# Nanobody designs against a Bacillales PTS EIIB subunit

A lone cysteine, at the tip of a strand and close to two arginines, marked the binding site on the EIIB subunit of a PTS transporter from Bacillales. The binder was a 121-residue nanobody. Every structure and binding effect described here was predicted by computation, and none was measured.

Target sequence: MKYEQLAKDILKNVGGKENINSVFHCITRLRFKLKDENIANTKEIEKLDGVISVIKSGGQYQVVIGNHVPDVFSAVLE

Starting nanobody: QVQLQESGGGLEQPGGSLRLSCATSGVTLRIQDIGWYRQAPGKQRELVATFIDARKPYYADFVEGRFTISRDNAKNTVYLQMNGLRPEDTAVYYCHAELEDDSGFYTEDYWGQGTQVTVSS

The two are predicted to dock like this:
């Protein structure tokens, strides 16, 4: 329940599913490959409760969450 | 082979201090994140403190300024200084590292064996 709203807010602010080529996760982060990173509203994502930071590296848009990444990832896939 | 070796756990009184160490060896990829998680019996593992992107420390809210993460690059060791210990800090503390290659497409994560911290009530 809590993670579903976080996932929705992240999806909205990365530009929706149409801006996502792929997503996977590691233990601390969601890792997006976005079609256009300039569409993503990084400032809003960093304000979300449960988001530690956003890092853009290696062609990935990384949303650092720490705990509960698998639950957020599952909700993102919905 | 990457190894994370924790030490420094033990029994303390409330208000006491412990310093945990995590020695790293066998690292051939870049360390992206390195830090500490804890797990009390019957609870989920939770983040305590970590360096994000090998530079900025992050602390969970429950730390409340009591713990400090630090790093000694010459010794390949990350420390957690725990002050103001409380009985609710009782848990197994794990070192965790996430490594990645230069491209960021290949990642690995490693956990240490854990070190027990017990704070008497």
């Amino acid at each position: 329940m809590k993670y579903e709203q976080l996932a929705k807010d992240i999806l909205k602010n990365v530009g929706g599913k149409e801006n996502i080529n792929s997503v996977f996760h590691c233990i601390t982060r969601l890792r997006f490959k976005l079609k256009d990173e300039n569409i993503a509203n990084t400032k809003e994502i960093e304000k979300l409760d449960g988001v530690i930071s956003v890092i853009k590296s290696g062609g990935q848009y990384q949303v650092v969450i720490g705990n509960h990444v698998p639950d957020v990832f599952s909700a993102v896939l919905e | 082979q990457v190894q994370l070796q924790e030490s420094g756990g033990g029994l303390e009184q409330p208000g006491g201090s412990l310093r945990l160490s995590c020695a790293t060896s066998g690292v051939t990829l870049r360390i992206q994140d390195i830090g500490w998680y804890r797990q009390a019996p019957g609870k989920q593992r939770e983040l305590v403190a970590t360096f994000i992107d090998a530079r900025k420390p992050y602390y969970a809210d429950f730390v409340e300024g009591r713990f400090t993460i630090s790093r000694d690059n010459a010794k390949n060791t990350v420390y957690l200084q725990m002050n103001g210990l409380r009985p609710e800090d009782t848990a197994v503390y794990y070192c965790h590292a996430e490594l990645e290659d230069d491209s960021g497409f290949y990642t690995e994560d490693y956990w240490g064996q854990g070190t027990q911290v017990t704070v008497s009530s």

Residues are numbered sequentially along each chain, not by an antibody scheme. At the start, the binder's Asp33 in CDR1 formed a salt bridge with target Arg29, while Glu98 and Glu100 in CDR3 paired with target Arg31. A script chose the mutations, and each design was compared with its parent, the best design up to that point.

## Gln32 to Trp, Gly104 to His

In the model, Gln32 to Trp with Gly104 to His made the binder less sticky toward the target. Gln32 in CDR1 had rested against target Arg29, and the backbone of Gly104 in CDR3 had hydrogen-bonded to target Arg31 and Gln60. The mutant could not be placed reliably, so its contacts explained nothing. The starting design remained the parent.

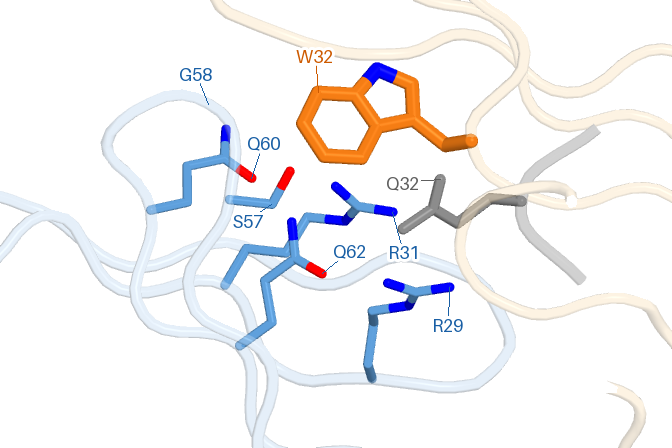
Gln32 to Trp near target Arg29 and Arg31, with the old side chain gray, the new one orange and target residues blue. In every panel, a dashed line is a polar contact in that particular model; the text follows the consensus of the predictions, so the two can differ.

## Glu100 to Asp, Gly104 to His

With Glu100 to Asp and Gly104 to His, the binder was predicted to grip more tightly than its parent. The shorter Asp100 kept the salt bridge to target Arg31. His104 gave up glycine's backbone bond to that arginine but lay against target Ser57 and Gln60, hydrogen-bonding to both. The binder's Asp53 also gained a salt bridge to target Arg29. Neither mutation could be credited alone, and both were carried forward.

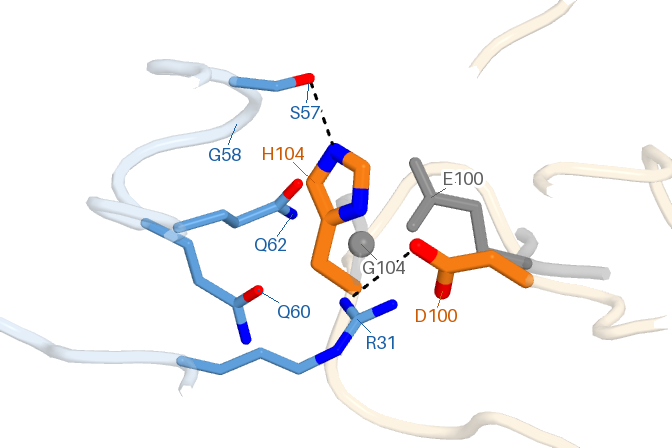
Glu100 to Asp and Gly104 to His beside target Arg31, Ser57 and Gln60.

## Glu98 to Val

Predicted affinity rose sharply with Glu98 to Val. This CDR3 residue lost its hydrogen bond to target Thr28 and its salt bridge to Arg31, keeping only its contact with Cys26. Elsewhere, binder Tyr37 met target Ile27, Asp109 met Cys26, and His104 traded its backbone bond with Gln60 for a bond to the Ser57 backbone. Burying a charge beside the cysteine probably cost more than those polar bonds repaid. Val98 joined the parent.

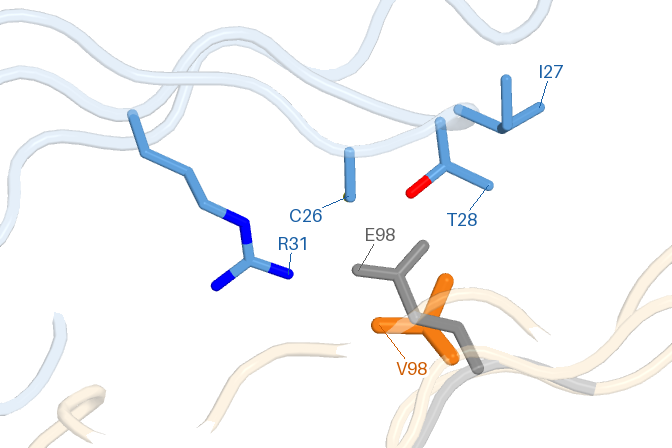
Glu98 to Val among target Cys26, Ile27, Thr28 and Arg31.

## His104 to Gln

His104 to Gln left the modelled binder far less sticky. Glutamine hydrogen-bonded to target Ser57, Gln60 and Gln62, but lost the bond to the Ser57 backbone and the close fit against Gly58 and Gln60. A flat, rigid ring seemed to suit this turn of the target better than a flexible amide. His104 stayed.

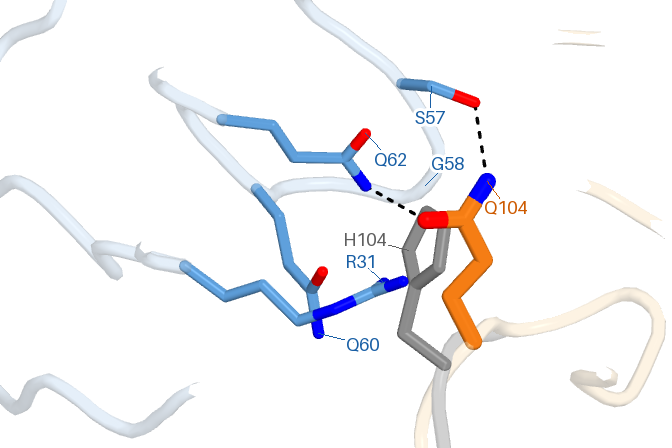
His104 to Gln beside target Ser57, Gly58, Gln60 and Gln62.

## Asp33 to Glu, Asp53 to Val, Asp109 to Ser

Once Asp33 to Glu, Asp53 to Val and Asp109 to Ser were made, the computed grip was much looser. In the parent, Asp33 and Asp53 had both paired with target Arg29, and Asp109 in CDR3 had bonded to the backbone of target Ile27. No dependable pose emerged and the loss could not be apportioned, so all three aspartates were retained.

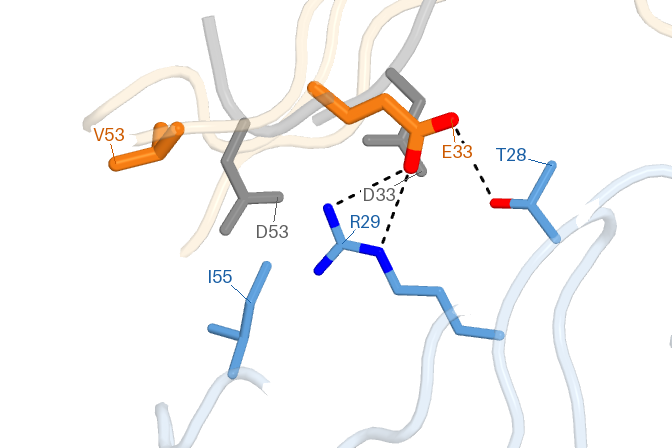
Asp33 to Glu and Asp53 to Val near target Thr28, Arg29 and Ile55.

## His104 to Tyr, Asp109 to Glu

With His104 to Tyr and Asp109 to Glu, predicted affinity fell steeply. Glu109 reproduced the aspartate's contacts with target Cys26 and Ile27. Tyr104 still covered target Ser57, Gly58 and Gln60 but lacked the bond to the Ser57 backbone, and the binder's Asp53 lost its bridge to Arg29. The larger side chains may have shifted the fit, though neither was tested alone. The parent was unchanged.

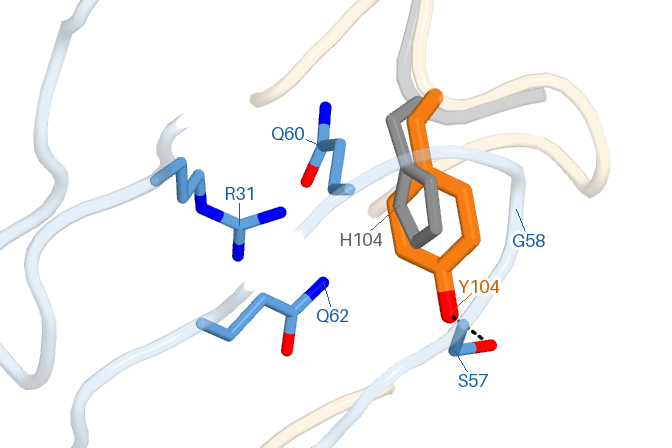
His104 to Tyr beside target Ser57, Gly58 and Gln60.

## Asp102 to Lys

Asp102 to Lys made the binder neither more nor less sticky in the prediction. This CDR3 aspartate had only grazed target Gly58, and lysine found no lasting partner. Reversing the charge presumably mattered little at the edge of the interface. The mutation was not carried forward.

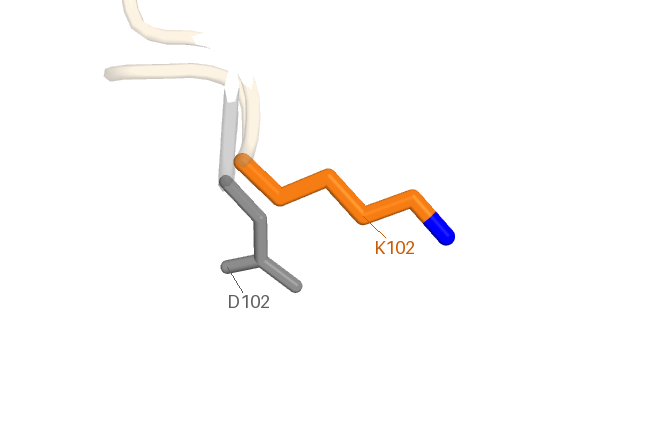
Asp102 to Lys, with no target residue close enough to be drawn.

## Gln32 to Trp, Tyr58 to Phe, Phe105 to Gln

After Gln32 to Trp, Tyr58 to Phe and Phe105 to Gln, the binder was expected to hold the target more tightly. Trp32 gave up glutamine's contacts with target Arg29 and Arg31 and just brushed Ser57. Phe58 in CDR2 leaned on target Ile52 as tyrosine had, and position 105 in CDR3 made no steady contact either way. Binder His104 gained a hydrogen bond to target Gln62, but the contacts did not clearly explain the gain. All three mutations entered the parent, including the tryptophan that had been part of an earlier losing pair.

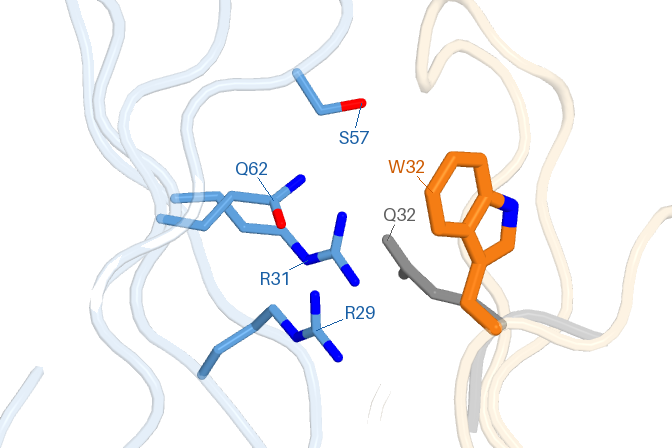
Gln32 to Trp near target Arg29, Arg31, Ser57 and Gln62.

## Trp32 to Thr, Ile52 to Glu, Asp100 to Trp

Computed affinity dropped heavily with Trp32 to Thr, Ile52 to Glu and Asp100 to Trp, and the pose became uncertain. The binder's Trp32 and Ile52 had touched the target only lightly, whereas Asp100 had paired with target Arg31. Removing that acid, or putting a charge near target Ile55 and Val64, could each have contributed. The design was dropped.

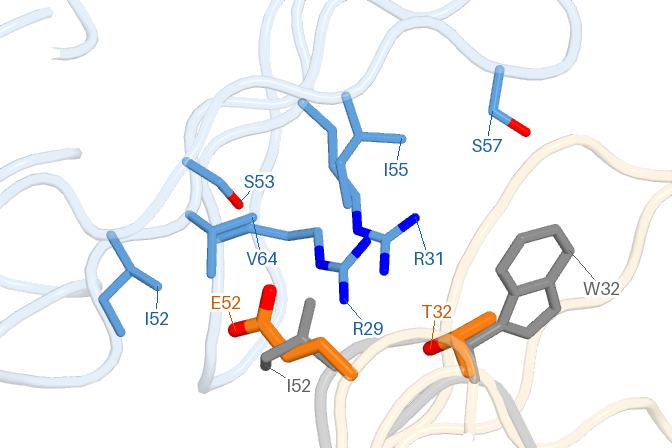
Ile52 to Glu and Trp32 to Thr, laid onto the parent's pose near target Arg29, Ile55 and Val64.

## Phe58 to Ile

Phe58 to Ile rendered the binder much less sticky in the model. Isoleucine still reached target Ile52, but binder Asp100 lost its bridge to Arg31 and Asp33 no longer sat snugly against Thr28. Since tyrosine and phenylalanine had both served here, an aromatic ring may have helped set the binder's angle on the target. Phe58 was kept.

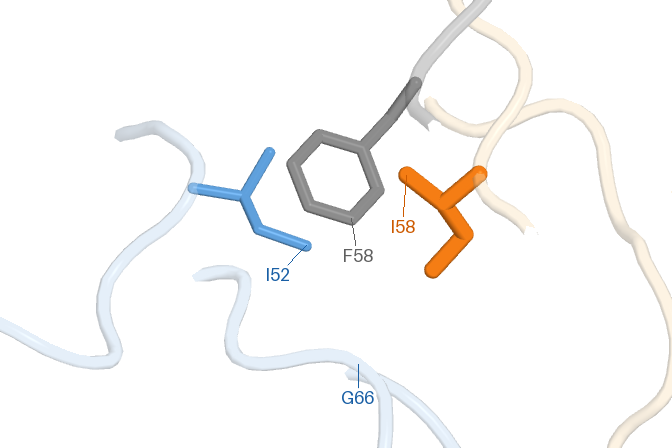
Phe58 to Ile near target Ile52 and Gly66.

## Asp53 to Gln, Arg55 to Thr, Asp109 to Trp

With Asp53 to Gln, Arg55 to Thr and Asp109 to Trp, the predicted hold was far looser than the parent's. The design removed an acid facing target Arg29, shortened a CDR2 residue that had skimmed target Ser53 and Ile55, and put a bulky ring where aspartate had fitted against Cys26 and Ile27. Without a trustworthy pose the cause stayed open, and none was adopted.

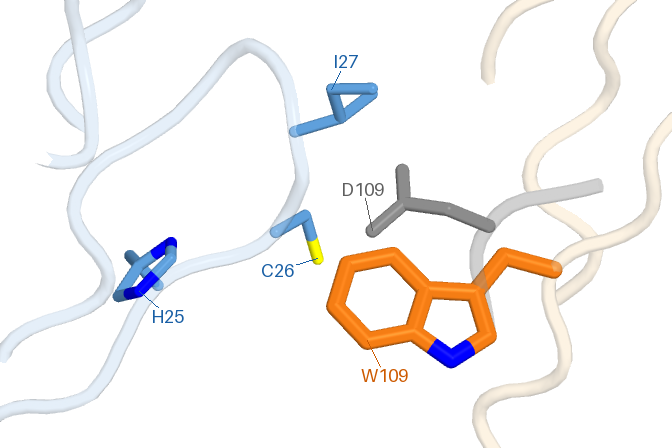
Asp109 to Trp beside target His25, Cys26 and Ile27.

## Asp33 to Tyr, Arg55 to Trp

Under Asp33 to Tyr and Arg55 to Trp, modelled affinity fell a long way, with no reliable placement of the binder. Asp33 had hydrogen-bonded to target Thr28 and paired with Arg29, while binder Arg55 had been peripheral. Losing the acid was the likelier cause, although the pair could not prove it. The parent stood.

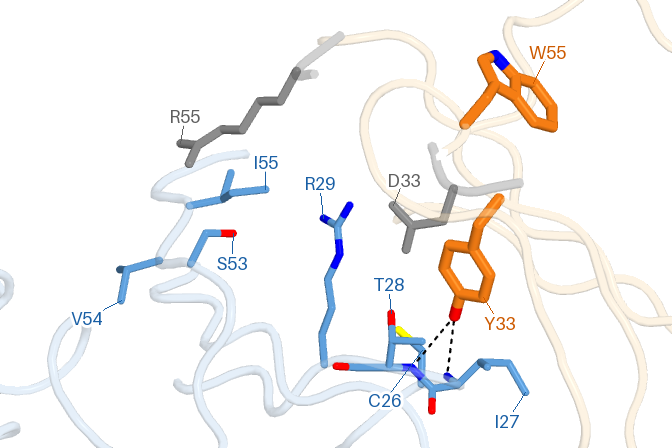
Asp33 to Tyr and Arg55 to Trp near target Thr28, Arg29, Ser53 and Ile55.

## Thr107 to Gly

Thr107 to Gly was predicted to make the binder far less sticky. Threonine had lain against target Arg31, and the mutant's pose was unresolved. Glycine removes a side chain and frees the backbone, so it may have both opened a gap and loosened CDR3. Thr107 remained.

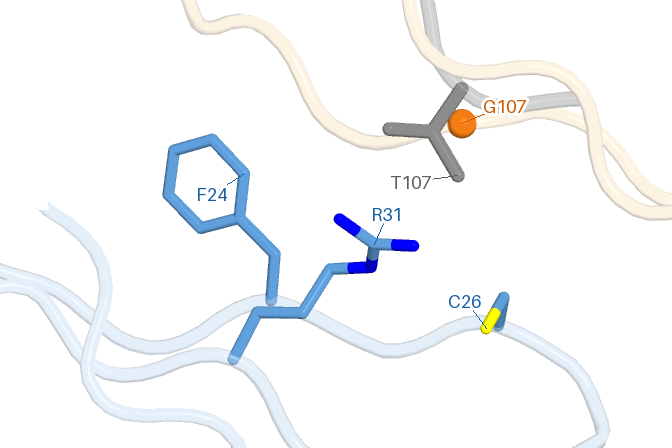
Thr107 to Gly near target Phe24, Cys26 and Arg31.

## Asp53 to Ser

Once Asp53 to Ser was made, the modelled grip slackened greatly. Serine still reached target Arg29, but with a neutral hydrogen bond in place of the salt bridge. This single mutation suggested that the charge itself mattered in CDR2, consistent with the earlier designs carrying valine or glutamine there. Asp53 was retained.

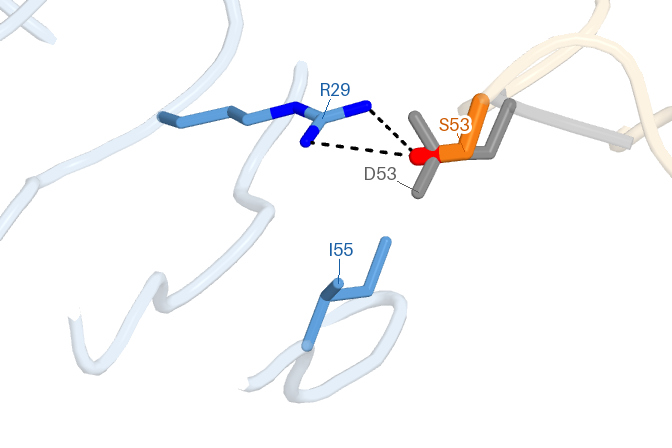
Asp53 to Ser near target Arg29 and Ile55.

## Arg55 to Val, Val98 to Asp, His104 to Gly

Arg55 to Val, Val98 to Asp and His104 to Gly together lowered predicted affinity sharply. Val55 made no steady contact, Gly104 held only a backbone bond to target Gln60, and binder Asp53 lost its bridge to Arg29. Asp98 gained a salt bridge to target Arg31, but also returned a charge to the spot beside Cys26 where valine had outperformed glutamate. The effects could not be separated, and the design was discarded.

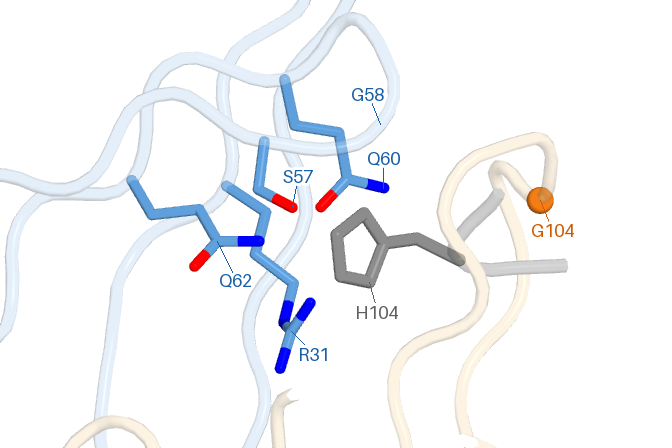
His104 to Gly beside target Ser57, Gly58 and Gln60.

## Asp102 to Gly

By the prediction, Asp102 to Gly made the binder much less sticky and left its position in doubt. The aspartate's faint contact with target Gly58 did not explain this. Because lysine had been tolerated in an earlier parent, added flexibility in CDR3 was a more plausible cause than lost charge. Asp102 stayed.

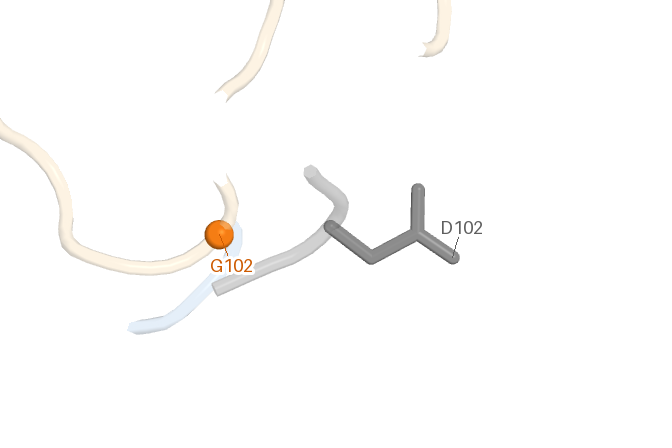
Asp102 to Gly, laid onto the parent's pose, with no target residue close enough to be drawn.

## Ile52 to Pro, Arg55 to Lys, Ser103 to Asn

After Ile52 to Pro, Arg55 to Lys and Ser103 to Asn, the expected grip was far weaker, and no convincing pose was found. All three binder residues had made only glancing contacts, the first two near target Ile55 and the third at Gly58. Proline might have distorted CDR2 next to Asp53, but this was not isolated. The parent was kept.

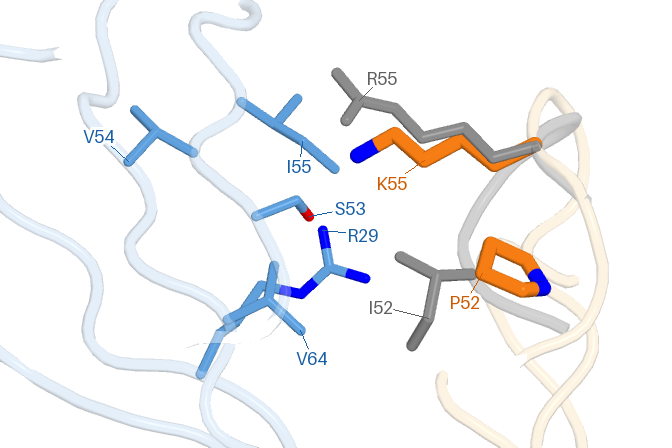
Ile52 to Pro and Arg55 to Lys, laid onto the parent's pose near target Arg29, Ile55 and Val64.

## Asp109 to Gln

With Asp109 to Gln, predicted affinity fell greatly and the complex could not be modelled with confidence. Aspartate had nestled against target Cys26 and Ile27, bonding to the latter's backbone. That loop probably suited a short carboxylate, as designs with serine, glutamate or tryptophan here had also fared poorly, albeit alongside other mutations. Asp109 was retained.

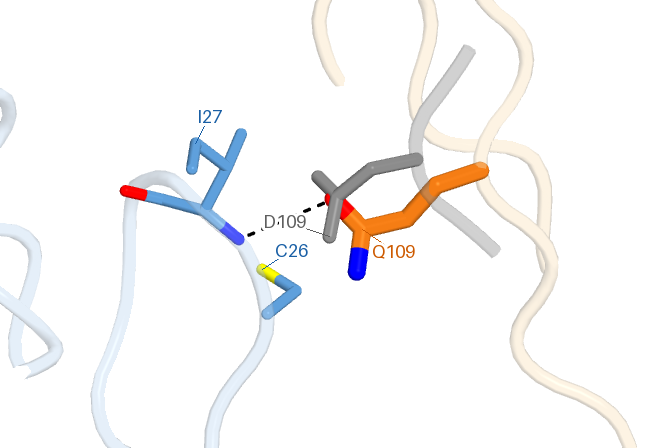
Asp109 to Gln beside target Cys26 and Ile27.

## The best design

The best design was the one formed by Gln32 to Trp, Tyr58 to Phe and Phe105 to Gln, which also inherited Glu98 to Val, Glu100 to Asp and Gly104 to His. It was predicted to bind far better than the start, with a confidently modelled interface.

Final nanobody: QVQLQESGGGLEQPGGSLRLSCATSGVTLRIWDIGWYRQAPGKQRELVATFIDARKPFYADFVEGRFTISRDNAKNTVYLQMNGLRPEDTAVYYCHAVLDDDSHQYTEDYWGQGTQVTVSS

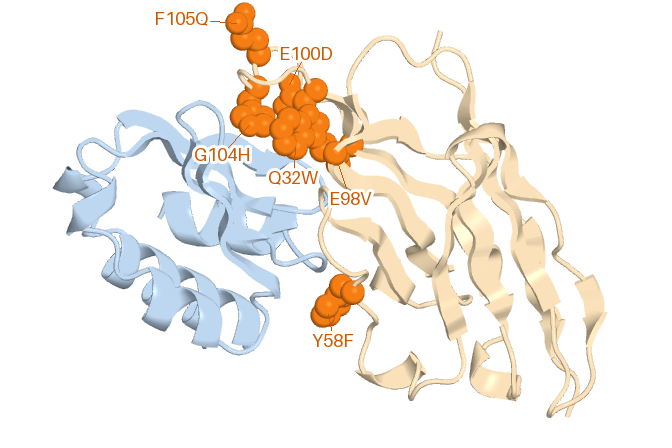
The whole final complex, with the target pale blue, the binder pale orange and side chains differing from the start as orange spheres.

## What the target wanted

The predictions favored acids facing the target's arginines: binder Asp33 and Asp53 at Arg29, and Asp100 at Arg31, which Thr107 also lay against. Beside target Cys26 they favored a small nonpolar residue, Val98, even at the price of a salt bridge. Target Ile27 was surrounded by binder Tyr37, His96 and Trp111, with Asp109 bonding to its backbone. Histidine did best at binder position 104, against target Ser57 through Gln62, and an aromatic ring at binder position 58, against target Ile52.

The changes to avoid, by the same predictions, were a charge at binder position 98, replacement of Asp53 or Asp109, an aliphatic residue at 58, and glycine at 102 or 107, even where the original side chain hardly met the target.